# Nanobody substitutions against a GCN5-like N-acetyltransferase

The target is a GCN5-like N-acetyltransferase from Halobacteriales: MDVRFRDATQADVDRLCEVNRAAIEAVGNEQYNERQISAWKSGVDASLYPIGDAETHFLVAETDEHVIGFGWMKPEADEYFTVDVHGEITGMYVHPSAAGKGIGTRLLDKLERFAREASVDSLGLWASLNAVPFYKKCGYKTVTEQTLEYDDGTEVPVEEMKRMLD

The starting nanobody, numbered sequentially along its chain: QVQLVESGGGMVQPGGSLRLSCAASGFTFSRYYMSWVRRAPGKGPEWVSLISTTGTNTLYADSVKGRFTISRDNAKNTLYLQMNSLKPEDTALYYCARIMESFGSIDYWGQGTQVTVSS

All structures and binding effects here are computed, not measured.

## 1. p.Phe103Ile

Binder Phe103, in CDR3, rests against target Trp40, Trp126, Leu148 and Val158, and its backbone hydrogen-bonds to Tyr150. Of the two, the parent sequence and the p.Phe103Ile mutant, the better predicted binder is the parent, by far. The mutant cannot be placed reliably on the target. Isoleucine probably cannot fill this hydrophobic pocket as a flat ring does.

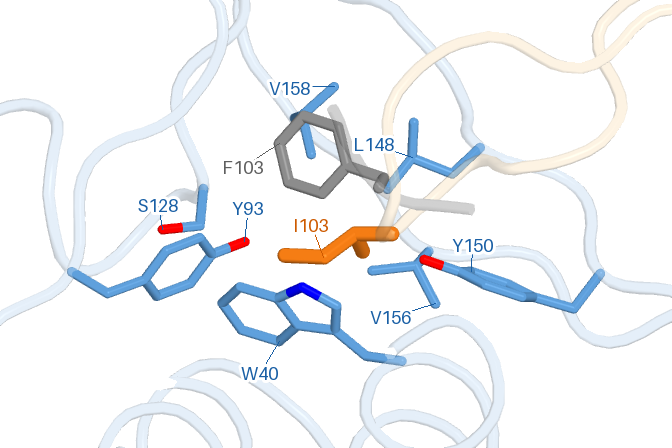
p.Phe103Ile overlaid on the parent's pose near target Trp40, Leu148 and Tyr150, with the old side chain gray, the new one orange and target residues blue. Dashes in these pictures mark polar contacts in a single prediction; only those that persist from model to model count as bonds in the text.

## 2. p.Thr53Arg

Binder Thr53, in CDR2, has no lasting contact with the target. With p.Thr53Arg, the binder's predicted hold is tighter. Arginine forms a salt bridge with target Asp53, and binder Arg31 gains one with target Glu55. Reaching these acidic groups apparently outweighs the nearby positive charge of target Lys74. The mutant becomes the parent sequence.

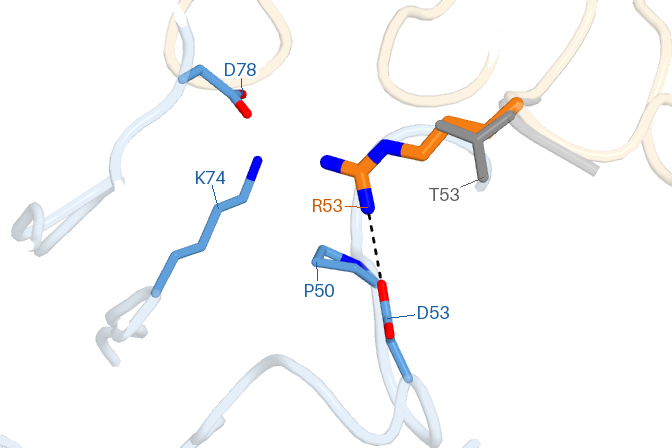
p.Thr53Arg with target Pro50, Asp53, Lys74 and Asp78.

## 3. p.Arg31Ala

Binder Arg31, in CDR1, makes salt bridges with target Glu55 and Asp78 and hydrogen-bonds to the Glu76 backbone. If the binder takes on p.Arg31Ala, its engagement is expected to be severely impaired. Alanine keeps no stable contact, which suggests that this acidic patch needs a long, positive side chain.

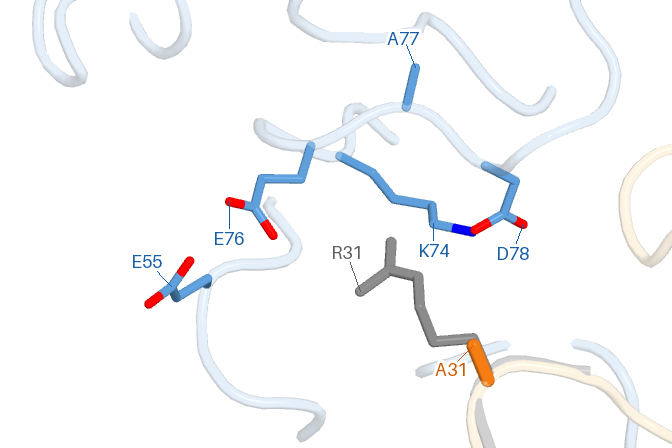
p.Arg31Ala with target Glu55, Glu76 and Asp78.

## 4. p.Met100His

Binder Met100, in CDR3, lies against target Tyr80 and Trp126. Compared with the parent sequence, p.Met100His produces tighter predicted binding. Histidine keeps both partners, while binder Ser102 gains contact with target Trp72 and hydrogen bonds to Thr90 and Tyr93. A compact ring may suit the aromatic neighbors and seat the loop better. The substitution is carried forward.

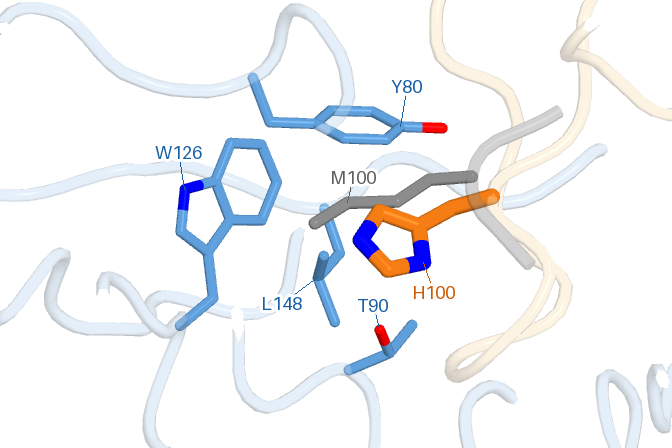
p.Met100His with target Tyr80 and Trp126.

## 5. p.Tyr33Lys

Binder Tyr33, in CDR1, touches target Leu48 and hydrogen-bonds to the backbone of Ser47 and Leu48. Predicted affinity following p.Tyr33Lys turns out much lower. Lysine still reaches both residues, but binder Ser102 and Asp107 lose hydrogen bonds to target Tyr93 and Tyr80, respectively. A flexible, charged side chain may be a poor neighbor for the nonpolar leucine.

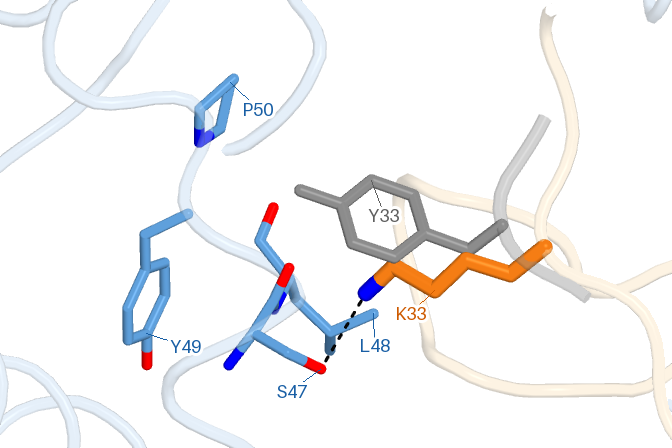
p.Tyr33Lys with target Ser47 and Leu48.

## 6. p.Ser102Ile

Binder Ser102, in CDR3, nestles against target Trp72 and Thr90, hydrogen-bonding to the Thr90 backbone and to Tyr93. Between the parent sequence and the p.Ser102Ile mutant, the parent is predicted to bind far better. No dependable bound arrangement emerges for the mutant. Isoleucine lacks the hydroxyl and is probably too bulky here.

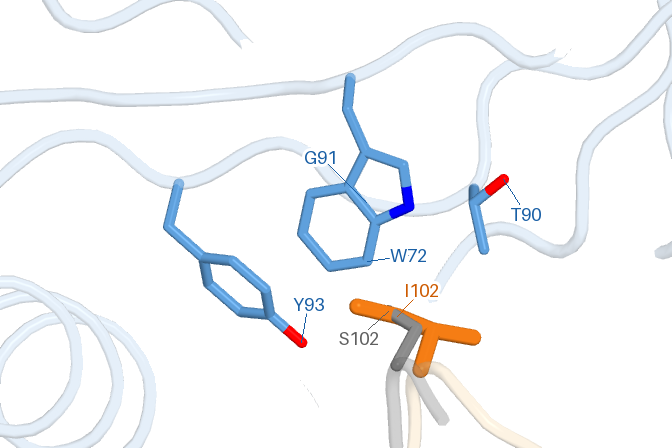
p.Ser102Ile with target Trp72, Thr90 and Tyr93.

## 7. p.Phe103Leu

The ring of binder Phe103 now sits among target Trp40, Trp126 and Leu148. With p.Phe103Leu, the modelled hold on the target is far looser. The mutant's placement is too uncertain to assign contacts. Since leucine fares like isoleucine, hydrophobicity alone seems insufficient without the ring's size and shape.

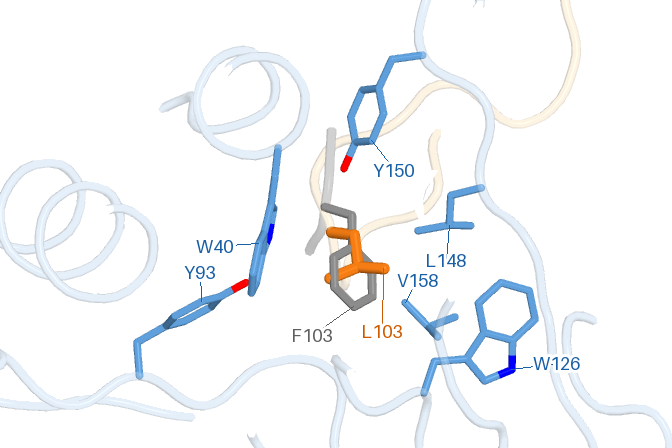
p.Phe103Leu with target Trp40, Trp126 and Leu148.

## 8. p.Tyr33Pro

Binder Tyr33 leans on target Leu48 and hydrogen-bonds to the backbone there and at Ser47. If the binder takes on p.Tyr33Pro, its engagement is predicted to be enhanced. Proline keeps only the nonpolar Leu48 contact, so those hydrogen bonds appear dispensable. Binder Tyr32 and Arg53 gain hydrogen bonds to target Glu79 and Thr56, respectively, and binder Leu50 meets target Asp45. A small, rigid residue may let its neighbors settle closer. This mutant becomes the parent sequence.

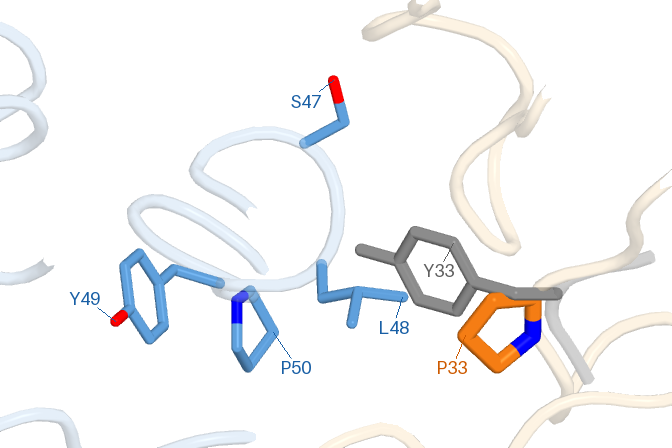
p.Tyr33Pro with target Ser47 and Leu48.

## 9. p.Gly104Gln

Binder Gly104, in CDR3, only grazes target Gly43, Leu48 and Tyr150. Relative to the parent sequence, p.Gly104Gln produces much looser computed binding. Glutamine contacts target Gly43, Val44 and Leu48 and hydrogen-bonds to the Val44 and Asp45 backbone, but binder Arg53 and Ser102 each lose a hydrogen bond. Making room for a side chain probably shifts the binder.

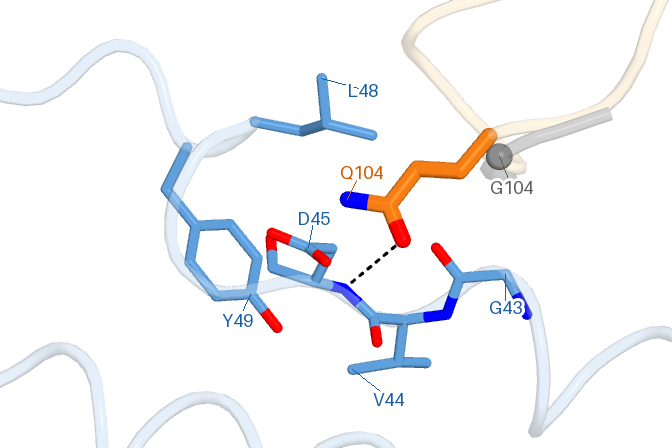
p.Gly104Gln with target Gly43, Val44, Asp45 and Leu48.

## 10. p.Gly104Leu

Here a nonpolar side chain is added at binder Gly104, beside target Gly43, Leu48 and Tyr150. Computed affinity following p.Gly104Leu is far lower. Leucine meets target Gly43 and Ala46, while binder Pro33, Leu50 and Ser102 each lose an interaction. Polar and nonpolar replacements both fare badly, suggesting a lack of space or a need for glycine's backbone freedom.

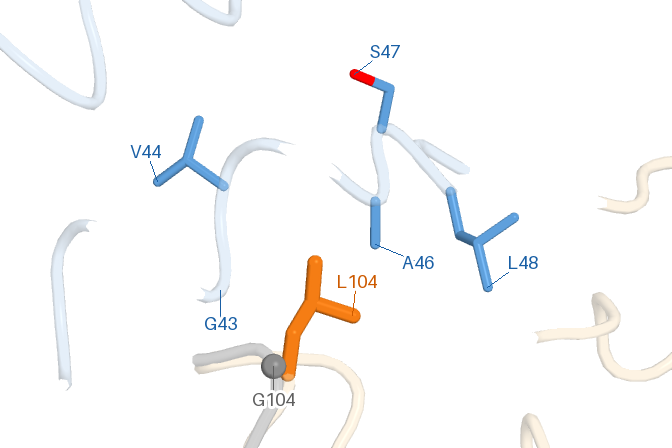
p.Gly104Leu with target Gly43, Ala46 and Leu48.

## 11. p.Ser105Tyr

Binder Ser105, in CDR3, lies against target Leu148 and Tyr150. Of the parent sequence and the p.Ser105Tyr mutant, the predictions strongly favor the parent. Tyrosine touches the same residues, but binder Ile106 loses its backbone hydrogen bond with target Glu149 and its contact with Asp151. The large ring may pry the two backbones apart.

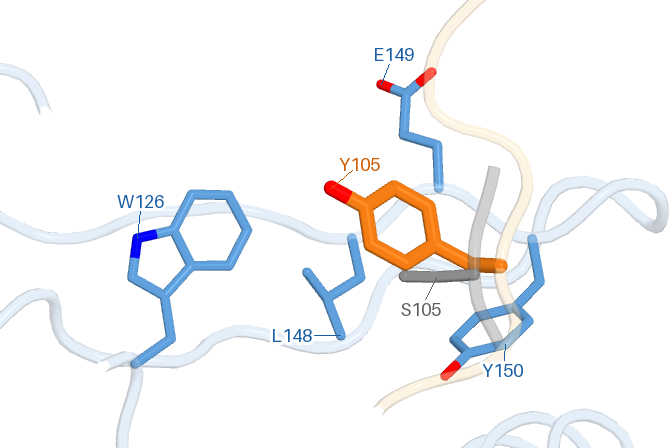
p.Ser105Tyr with target Leu148, Glu149 and Tyr150.

## 12. p.Ile99Asp

Binder Ile99, in CDR3, just brushes target Leu48 and Tyr80. With p.Ile99Asp, the predicted hold is much looser. Aspartate sits against target Leu48, and binder Thr28 and Tyr32 lose hydrogen bonds to target Glu79. Placing a negative charge against a nonpolar residue, on an already acidic target, is probably costly.

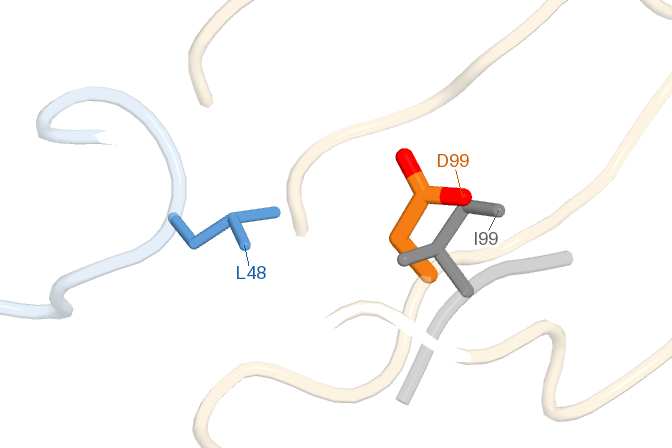
p.Ile99Asp with target Leu48.

## 13. p.Ser102Pro

Binder Ser102 contacts target Trp72 and hydrogen-bonds to Tyr93 and the Thr90 backbone. If the binder takes on p.Ser102Pro, its engagement is expected to be impaired. Proline touches only target Thr90, and binder Glu101 loses its hydrogen bond to target Trp72. The penalty is milder than with isoleucine, but both results suggest that a small hydroxyl-bearing residue fits best.

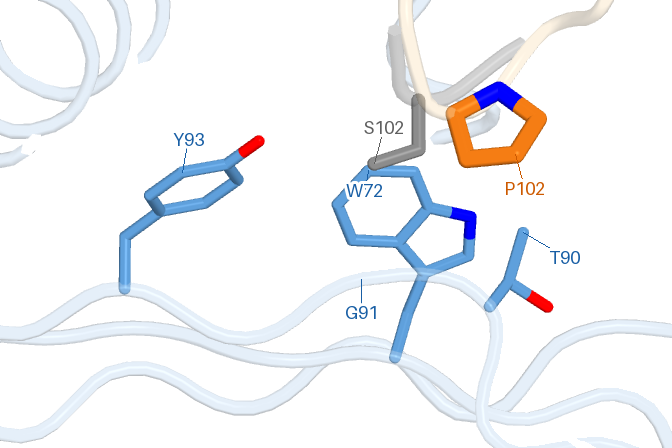
p.Ser102Pro with target Trp72, Thr90 and Tyr93.

## 14. p.Leu50Tyr

Binder Leu50, in CDR2, rests against target Asp45 and Leu48. Compared with the parent sequence, p.Leu50Tyr produces far looser modelled binding. Tyrosine trades that packing for hydrogen bonds to target Asp45 and Ser47, while binder Tyr32 and Arg53 each lose a hydrogen bond. The longer side chain may displace the neighboring loops.

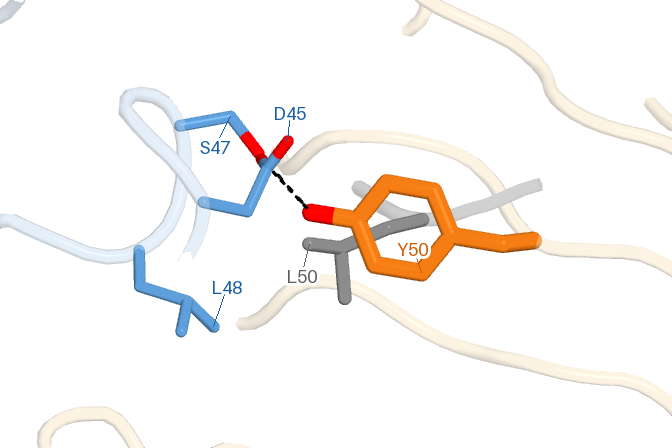
p.Leu50Tyr with target Asp45, Ser47 and Leu48.

## 15. p.Thr58His

Binder Thr58, in CDR2, makes glancing contact with target Ser47. Predicted affinity following p.Thr58His is about unchanged. Histidine finds no lasting partner, so this position probably lies at the edge of the interface. The parent sequence keeps threonine.

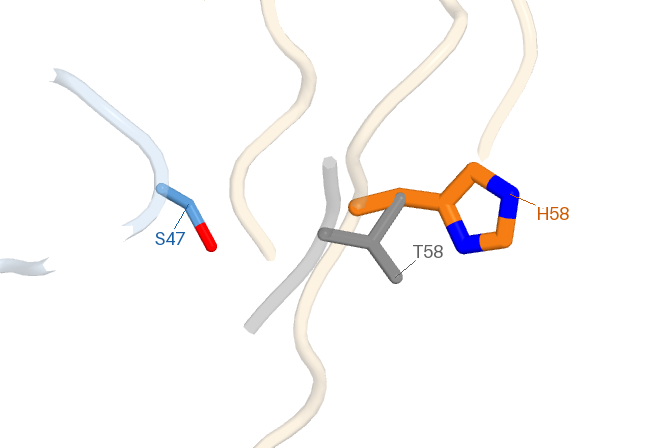
p.Thr58His with target Ser47.

## 16. p.Glu101Pro

Binder Glu101, in CDR3, forms a salt bridge with target Lys74, hydrogen-bonds to Trp72 and touches Pro50 and Thr90, close to the like-charged Asp78. Of the parent sequence and the p.Glu101Pro mutant, the parent is much the better predicted binder. Proline still touches target Trp72 and Thr90 but makes neither polar interaction. That loss, perhaps along with backbone strain, likely explains the drop.

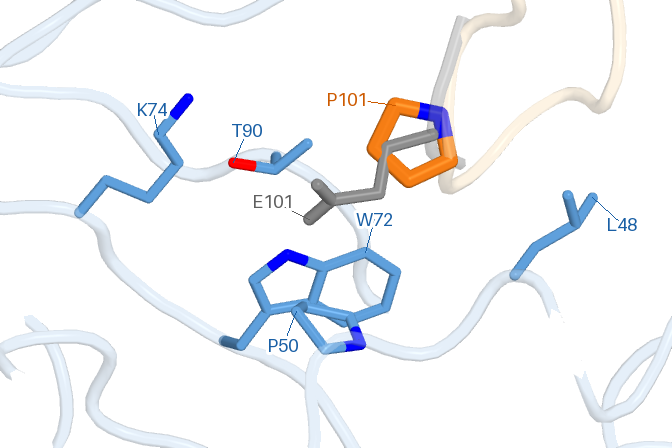
p.Glu101Pro with target Trp72, Lys74 and Thr90.

## What the target wants from a binder

The best design carries p.Thr53Arg, p.Met100His and p.Tyr33Pro. It is predicted to bind far better than the starting nanobody, through a confidently modelled interface.

Its sequence: QVQLVESGGGMVQPGGSLRLSCAASGFTFSRYPMSWVRRAPGKGPEWVSLISRTGTNTLYADSVKGRFTISRDNAKNTLYLQMNSLKPEDTALYYCARIHESFGSIDYWGQGTQVTVSS

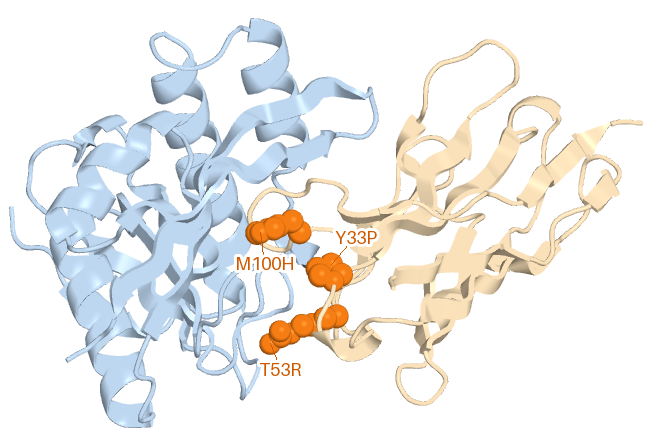
The final complex, with the target pale blue, the binder pale orange and side chains that differ from the start as orange spheres.

The predictions favor a closely fitted CDR3. In the binder, that means an aromatic Phe103 in the hydrophobic pocket, a small hydrogen-bonding Ser102, and minimal bulk at Gly104 and Ser105. Binder His100 suits target Tyr80 and Trp126, and binder Glu101 pairs with target Lys74. Around this core, binder Arg31 and Arg53 supply positive charge to acidic patches, while nonpolar Pro33, Leu50 and Ile99 are favored near target Leu48.

The predictions argue against branched aliphatic replacements for binder Phe103, extra bulk at binder positions 50, 102, 104 and 105, lysine at 33, aspartate at 99, and removing the salt bridges at 31 or 101. New local contacts often come with weaker predicted binding when established ones are lost elsewhere.